We begin with a 74-residue minibinder whose three helices sit against the heme ABC exporter ATP-binding protein CcmA, from Chloroflexota.

Target sequence: MTPIIEAINITKVYDLRPVLRGVNLSLDQGERVILFGPNGAGKTTLLRIIATLIQPTMGELRLAGYPAKDYALTARGLIGVVMHSPLLYGDLTALENLRFYSRMYNLDRATREERMAEVLAAVGLKRRADDLVETFSRGMKQRLAIARAILHDPPIMLLDEPYTGLDQDAAATLDRVLTDVALEGRSILMITHNIPRGLAHADRLVILSKGRIVHDAAAKGMTPLAFSELYAEKTDMVSTR

Starting binder: LLEHLRTLEFIAQNVSPETLEEIQKVYAKKIKAVWKKEEENGPGKENDDDFAKLAESLVADGQQIAYEAALAAQ

This is the structural model for those sequences.
């Protein structure tokens, strides 16, 4: 069985500063992997490489069995991305944002209109479809970014800190949308610092530290407390006394 | 779509949040202008060439803006 994501000895160096130091990571179809690690460990860089947003310095990325280097357009059709920053157009309405991106995905005109309405309803923004995105809370912007990411129904979802900046109620709302809409039936790589929410979604837990994977194991049976202790040990975060 | 998001993310890394917002306001106007032209041509008359030119111009403008921001940060 070919992994849907296969990162093989992925190295990334910026001006002689190594950020990733030979990362090996694979995801099976339908698998949910949560990636943890300290700031500066290389998490976002790894996600961007898998999203085909940047090239690795060395190593190979394969998506659905295809070398991403040689099949970039095909690879990009397999991927939905939710960035830390939503990167939405504030002077466009929610519907106008989705219309722009559905054109970028070459969705057929009839399918496009139905799909836009479907994804807006799914993320709880149907009643706000004609409102300017600049009036949206951060939580609403993140839900709209999810709607954008699933327009083309990708088998892979990559999420970079989707809960960051949200209060408890907004994070719970986003979590229900992720659970019910974005994650179901898909292969997931998610970066988060939110241990309880990350664990709730995880099949596997991965810790990246100083450009290297230092933990990769099943999430089953892991509690937030136990993981916090494991995380501190694996990242050399000395917990005094 | 990923090429466009890549461009926006690259700009966001090289300019202030306020400058990114201004850039996005310009692009929102350009997007609406393309749609207004399509509407004037009649129902169902989308012009994929005009849309492709918009996407190309957004990438080109973003690259120039990021280059200038990187020089200013020297």
């Amino acid at each position: 069985m070919t992994p849907i994501i296969e990162a093989i000895n992925i190295t990334k160096v910026y001006d002689l500063r190594p950020v990733l130091r030979g990362v090996n990571l694979s995801l099976d179809q339908g698998e949910r992997v949560i990636l943890f690690g300290p700031n500066g460990a290389g998490k976002t860089t790894l996600l961007r490489i898998i999203a085909t947003l940047i090239q690795p310095t060395m190593g190979e990325l394969r998506l659905a069995g295809y070398p991403a280097k040689d099949y970039a357009l095909t690879a990009r059709g397999l991927i939905g991305v939710v960035m830390h920053s939503p990167l939405l157009y504030g002077d466009l309405t929610a519907l106008e944002n989705l219309r722009f991106y559905s054109r970028m995905y070459n969705l057929d005109r009839a399918t496009r209109e139905e799909r836009m309405a479907e994804v807006l309803a799914a993320v709880g923004l149907k009643r706000r479809a004609d409102d300017l995105v600049e009036t949206f809370s951060r939580g609403m912007k993140q839900r709209l970014a999810i709607a954008r990411a699933i327009l083309h129904d990708p088998p892979i979802m990559l999420l970079d800190e989707p809960y960051t900046g949200l209060d408890q109620d907004a994070a719970a709302t986003l979590d229900r949308v992720l659970t019910d809409v974005a994650l179901e039936g898909r292969s997931i790589l998610m970066i988060t610092h939110n241990i309880p929410r990350g664990l709730a979604h995880a099949d596997r837990l991965v810790i990246l530290s100083k450009g290297r994977i230092v933990h990769d194991a099943a999430a089953k049976g892991m509690t937030p407390l136990a993981f916090s202790e494991l995380y501190a040990e694996k990242t050399d975060m000395v917990s005094t006394r | 779509l990923l090429e466009h998001l890549r461009t926006l993310e690259f700009i966001a890394q090289n300019v202030s949040p306020e400058t990114l917002e201004e850039i996005q306001k310009v692009y929102a106007k350009k997007i609406k202008a393309v749609w207004k032209k399509e509407e004037e041509n009649g129902p169902g008359k989308e012009n994929d060439d005009d849309f492709a030119k918009l996407a190309e111009s957004l990438v080109a403008d973003g690259q120039q803006i990021a280059y200038e921001a990187a020089l200013a940060a020297q």

The binder's first helix lies by target Arg48, Leu53 and Arg76. Its second runs from target Tyr89 to Arg103, and its third meets target Phe100 and Met104. All structures and binding effects here come from computation, not experiment. Each candidate is compared with the parent sequence, the best design so far.

Take p.Arg6Phe. Binder Arg6 hydrogen-bonds to the backbone of target Thr52 and Leu53 and lies near target Arg76. Swapped in, the substitution is predicted to boost binding, and it joins the parent sequence. The ring rests against target Arg48, Leu53 and Ile54. Added nonpolar contact and relief from a neighboring positive charge probably outweigh the lost hydrogen bonds.

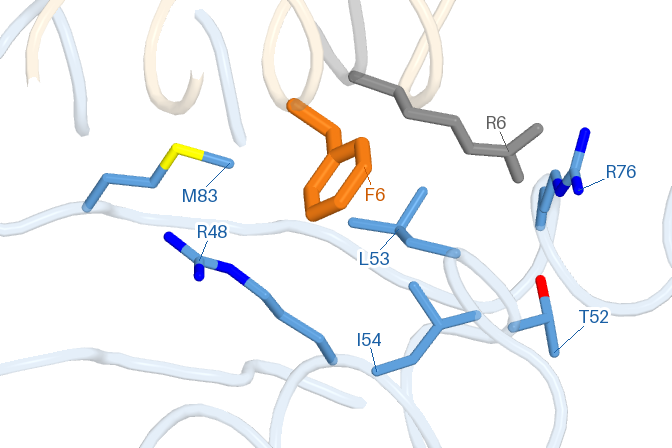
Here is p.Arg6Phe near target Arg48, Leu53, Ile54 and Arg76, with the old side chain gray, the new one orange and target residues blue. Here and below, any dashes link polar atoms that lie close in one sampled model; the discussion ignores those that don't recur across predictions.

Next comes p.Leu2Arg + p.Glu9Ala + p.Glu38Gln. The leucine contacts target Leu53, Arg76, Ile79 and Val81, while the glutamates pair with target Arg48 and Arg103, respectively. With these substitutions, predicted affinity decreases, so we keep the parent sequence. Binder Arg2 only grazes the target, Ala9 meets target Leu53, and both salt bridges disappear. Any of these losses could matter.

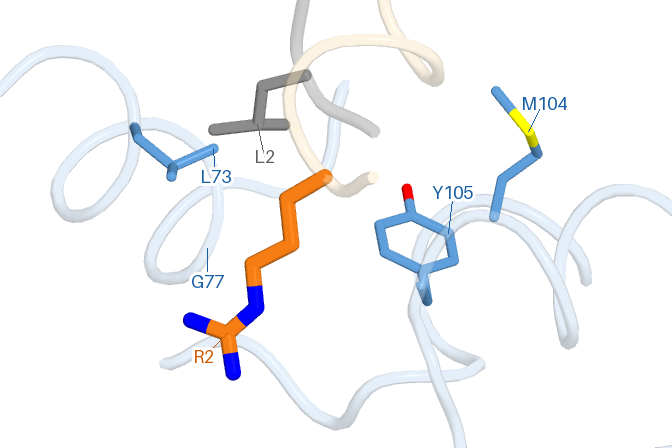
We see p.Leu2Arg near target Leu73, Met104 and Tyr105, with the old binder laid onto the new pose.

Now p.Phe51Tyr, where the original ring sits against target Phe100, Arg103 and Met104. The computed verdict is neutral for binding, and the parent sequence stands. Tyrosine keeps target Phe100 and Arg103 but loses Met104, suggesting that a similar ring does much the same job.

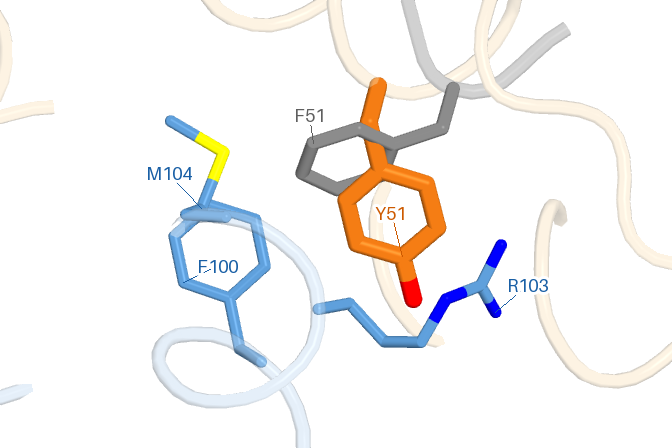
This overlay of the old binder on the new pose shows p.Phe51Tyr beside target Phe100, Arg103 and Met104.

Consider p.Leu2Tyr + p.His4Phe + p.Gln24Met. The leucine occupies the patch around target Ile79, the histidine hydrogen-bonds to target Tyr89, and the glutamine to the backbone of target Leu88. As I read the prediction, this is a non-event for binding, and we leave it behind. Binder Tyr2 meets target Tyr105, Phe4 meets target Phe100 and Met104, and Met24 lies along target Leu87 to Tyr89. New packing may offset the lost hydrogen bonds.

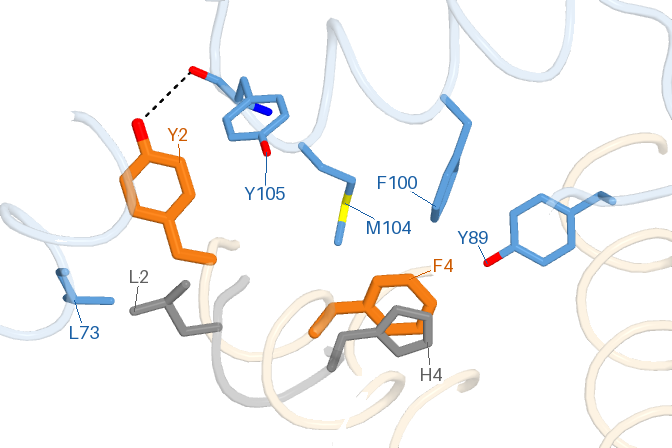
Target Tyr89, Phe100, Met104 and Tyr105 surround p.Leu2Tyr + p.His4Phe, with the old binder superimposed on the new pose.

In p.Glu3Asp + p.Trp35Phe + p.Lys45Val, the glutamate pairs with target Arg76, the tryptophan lies on target Glu96, Arg99 and Phe100, and the lysine has no lasting contact. Introduced together, they give an improved predicted affinity, and all are carried forward. Binder Asp3 and Phe35 keep the same partners, and Val45 stays free. Nearby, binder Glu46 gains a salt bridge to target Arg109. That may help, but we cannot single out a substitution.

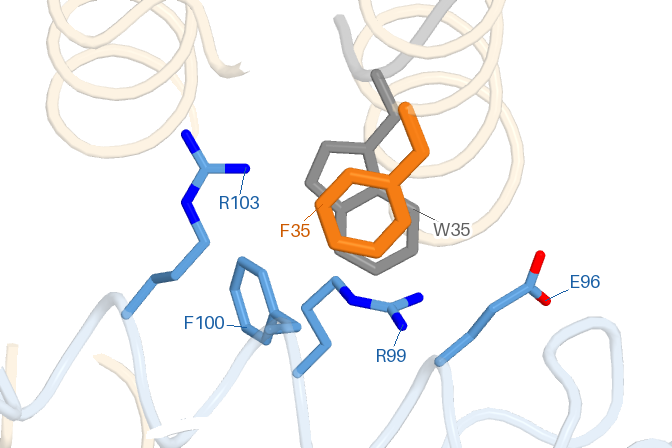
This view shows p.Trp35Phe against target Glu96, Arg99, Phe100 and Arg103.

Then we have p.Leu2Ala + p.Phe6Met + p.Lys32Asp, at residues touching target Arg76, Leu53 and Leu92, respectively. Built into the parent sequence, they preserve modelled binding and are not adopted. Binder Ala2 and Met6 retain their partners, so methionine may be an adequate nonpolar stand-in here. Binder Asp32 leaves target Leu92 and approaches the like charge of target Glu96, at no evident net cost.

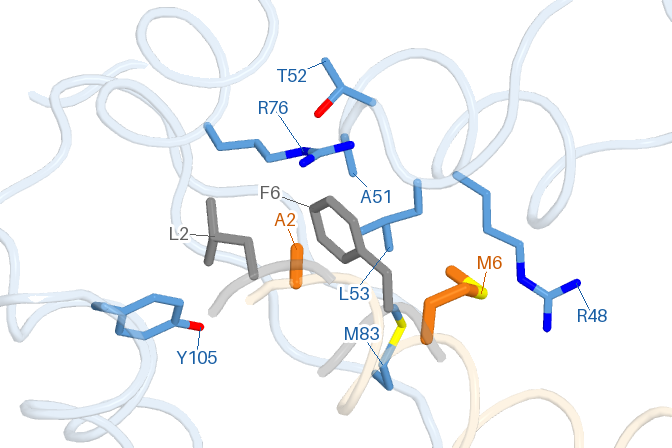
Here are p.Phe6Met + p.Leu2Ala near target Arg48, Leu53, Arg76 and Tyr105.

With p.Ala73Tyr we move to the binder's third helix, where this alanine makes no steady target contact. The swap is not expected to alter binding, so the parent sequence stays. Tyrosine finds no stable partner either, presumably because the position lies outside the interface.

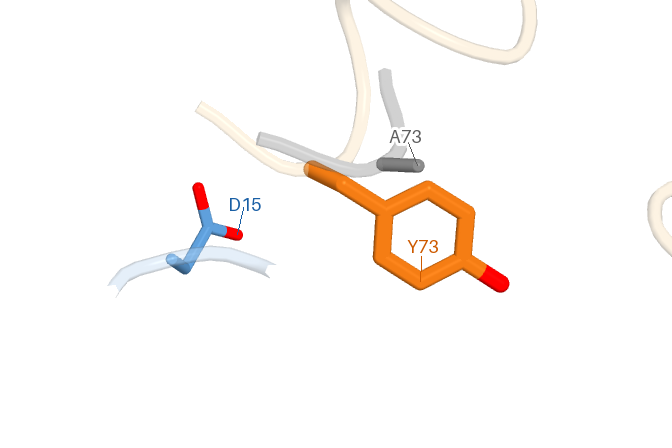
This close-up shows p.Ala73Tyr and target Asp15.

What about p.Phe51Gln, replacing the ring on target Phe100, Arg103 and Met104? In that event, predicted affinity falls sharply, and we retain the phenylalanine. Glutamine reaches only target Arg103. Since tyrosine is tolerated, the likely problem is losing a broad ring face against target Phe100, which a flexible polar side chain covers poorly.

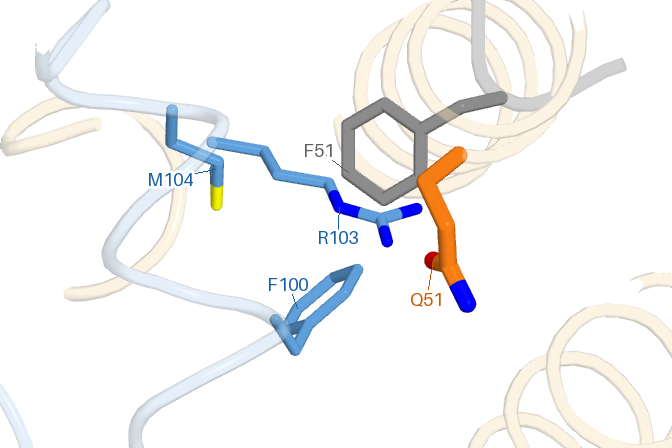
We see p.Phe51Gln alongside target Phe100, Arg103 and Met104.

Our next candidate is p.Pro17Glu + p.Gln24Lys + p.Tyr27Gln. The proline has no steady partner, the glutamine hydrogen-bonds to the backbone of target Leu88, and the tyrosine leans on target Tyr89. The computed verdict is strongly stabilizing for binding, making this the parent sequence. Binder Lys24 keeps the backbone bond while lying along target Leu87 to Tyr89, Gln27 hydrogen-bonds to target Tyr89, and Glu17 brushes target Ser85. Binder Leu5 also gains target Met104 and Tyr105. Combining packing with hydrogen bonds plausibly suits this target loop, though the credit belongs to the set.

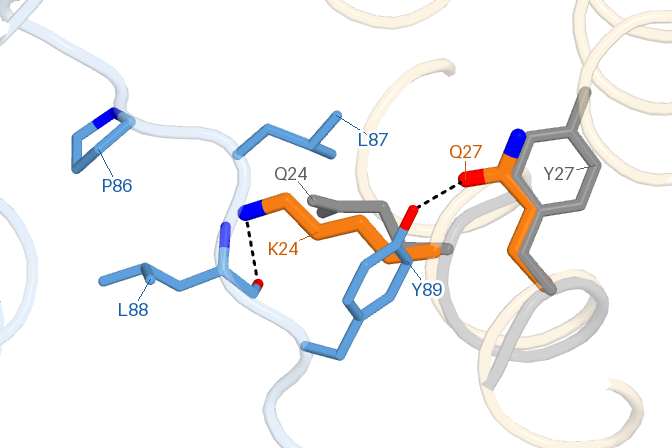
Shown here are p.Gln24Lys + p.Tyr27Gln along target Pro86, Leu87, Leu88 and Tyr89.

Turn to p.Leu2Ala + p.Leu5Phe + p.Lys24Asn. Binder Leu2 touches target Arg76 and Tyr105, Leu5 touches target Tyr101, Met104 and Tyr105, and Lys24 follows the target's Leu88 loop. I read this as a predicted loss for binding, and we set it aside. The alanine hardly makes contact, and the phenylalanine trades target Tyr101 and Met104 for Arg76. Asparagine still hydrogen-bonds to the loop but no longer packs against target Leu87 or Leu88. The same alanine was tolerated earlier, so I suspect its companions, without proof.

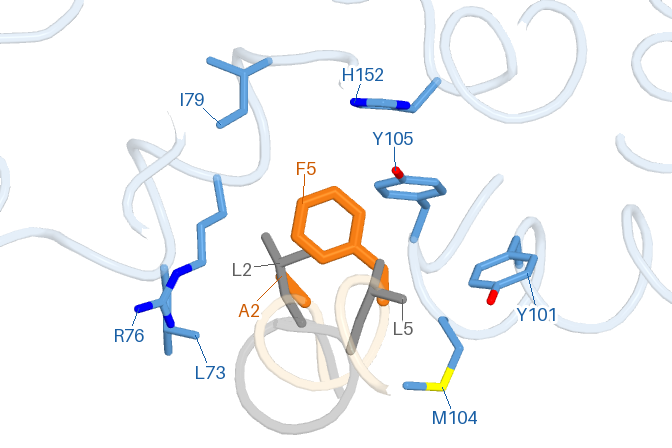
Here are p.Leu5Phe + p.Leu2Ala among target Leu73, Arg76, Tyr101, Met104 and Tyr105.

In p.Phe10Val + p.Ala28Asp + p.Glu38Val, the phenylalanine covers target Ile54, the alanine sits against target Tyr89 and Leu92, and the glutamate pairs with target Arg103. Introduced together, they severely compromise predicted affinity and are dropped. Both valines lose their predecessors' contacts. Binder Asp28 gains backbone hydrogen bonds but puts its negative charge beside target Asp91. Repulsion, lost packing and the missing salt bridge could all contribute.

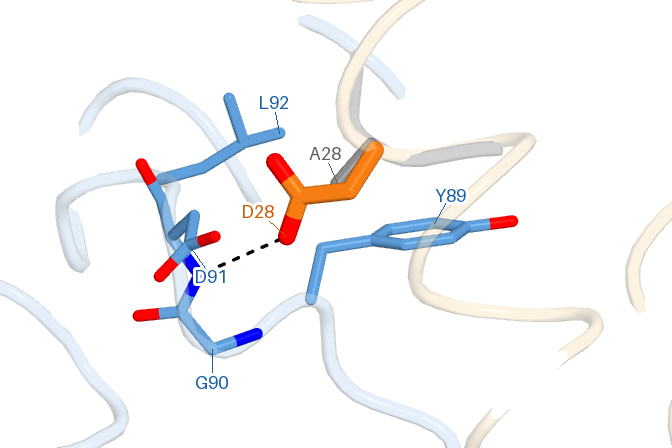
This view places p.Ala28Asp beside target Tyr89, Gly90, Asp91 and Leu92.

Now take p.Asp3Glu + p.Phe6Leu + p.Phe35Trp. Binder Asp3 skims target Leu73 and Arg76, Phe6 contacts target Leu53, Arg76 and Ile79, and Phe35 lies on target Glu96, Arg99 and Phe100. Engineered in, these substitutions loosen modelled binding greatly, so the parent sequence holds. The glutamate has no steady contact, leucine keeps only target Leu53, and tryptophan keeps the same neighbors. Reduced packing may matter, but methionine at binder position 6 was tolerated with similarly limited reach. Two substitutions also undo parts of an earlier gain, so the cause remains open.

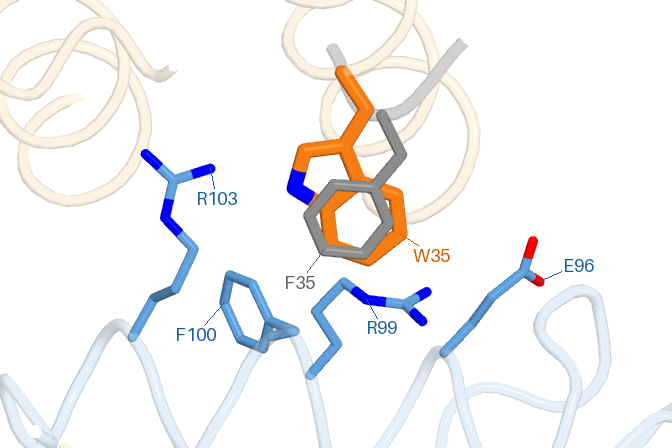
We see p.Phe35Trp by target Glu96, Arg99, Phe100 and Arg103.

Consider p.Lys25Asn + p.Lys32Val + p.Ala55Lys. Binder Lys25 grazes target Asp91, Lys32 rests on target Leu92, and Ala55 on target Met104. Swapped in, the set is predicted to impair binding heavily, and we discard it. Local contacts explain little: valine slackens against target Leu92, but losing that contact was tolerated before. Perhaps the longer binder Lys55, still touching target Met104, crowds binder Leu5, which loses target Met104 and Tyr105.

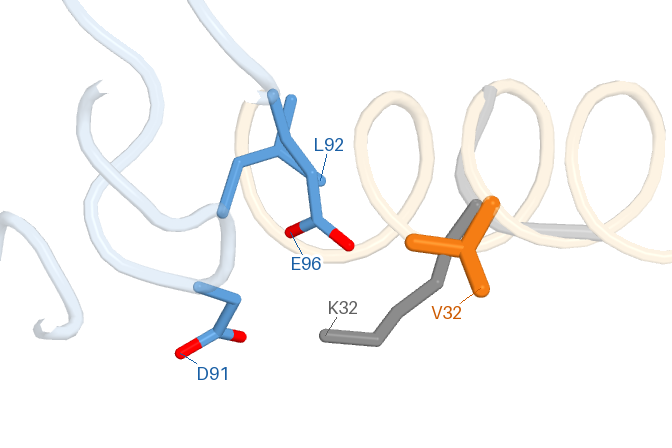
This close-up shows p.Lys32Val near target Asp91, Leu92 and Glu96.

Here is p.His4Phe on its own, where the histidine now only brushes target Met104. With this substitution, affinity is expected to decrease, and histidine stays. The ring gains packing on target Phe100 and Met104, while binder Glu46 loses its salt bridge to target Arg103. That distant loss is an uncertain explanation. The same substitution appeared in a neutral set earlier, so its effect may depend on context.

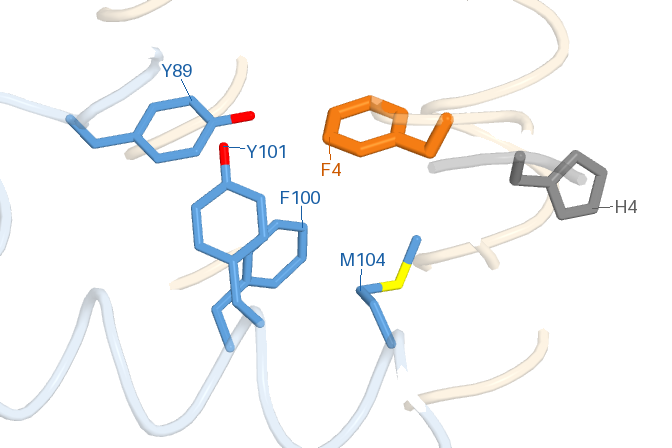
Target Tyr89, Phe100, Tyr101 and Met104 frame p.His4Phe.

In p.Ile31Leu + p.Glu38Met + p.Phe51Trp, the isoleucine contacts target Tyr89, Leu92 and Phe100, the glutamate pairs with target Arg103, and the phenylalanine spans target Phe100, Arg103 and Met104. The computed verdict is destabilizing for binding, and the parent sequence remains. Leucine keeps its partners, and tryptophan loses target Met104, as tyrosine did without penalty. Methionine gives up the salt bridge, a plausible cost even though binder Asp48 picks up target Arg103.

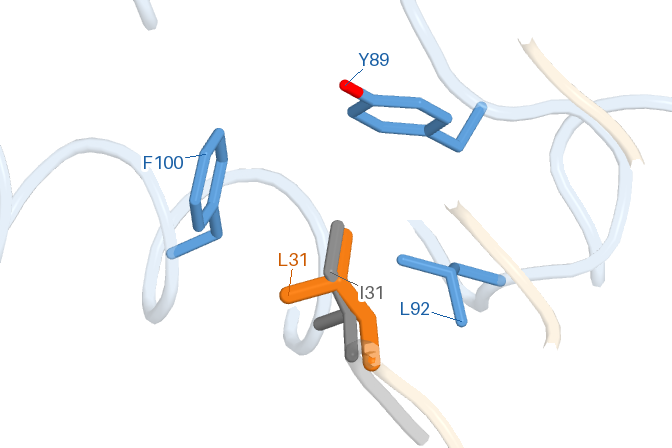
Here is p.Ile31Leu among target Tyr89, Leu92 and Phe100.

The best design overall therefore carries p.Glu3Asp + p.Arg6Phe + p.Pro17Glu + p.Gln24Lys + p.Tyr27Gln + p.Trp35Phe + p.Lys45Val. It is predicted to bind far better than the start, with a confidently modelled interface.

Final binder: LLDHLFTLEFIAQNVSEETLEEIKKVQAKKIKAVFKKEEENGPGVENDDDFAKLAESLVADGQQIAYEAALAAQ

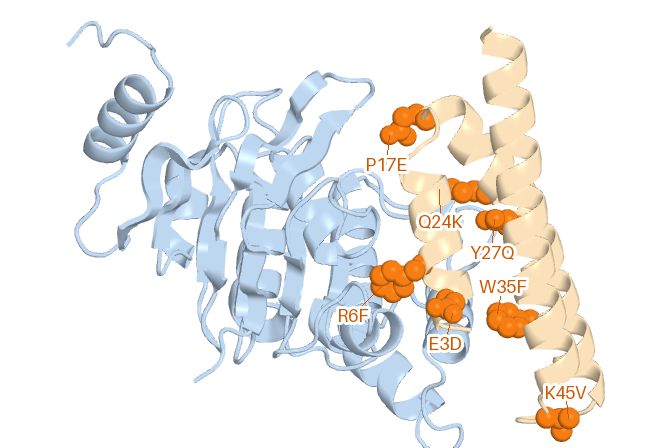
The whole final complex shows the target in pale blue, the binder in pale orange and side chains differing from the start as orange spheres.

So what does this target want? The predictions favor nonpolar cover around target Phe100 and Met104, supplied by binder Leu5, Ile31, Phe35 and especially phenylalanine or tyrosine at position 51. Near target Leu53, they favor phenylalanine over arginine at binder position 6. These preferences at 6 and 51 rest on single substitutions.

More tentatively, they favor side chains that both pack and hydrogen-bond along target Leu88 and Tyr89, like binder Lys24 and Gln27, and acids facing target Arg103, like binder Glu38 and Glu46. Every candidate that replaces binder Glu38 loses predicted affinity, though always with other substitutions. The predictions argue against glutamine at binder position 51 and phenylalanine at 4, and suggest caution with an acid at 28 or a long side chain at 55.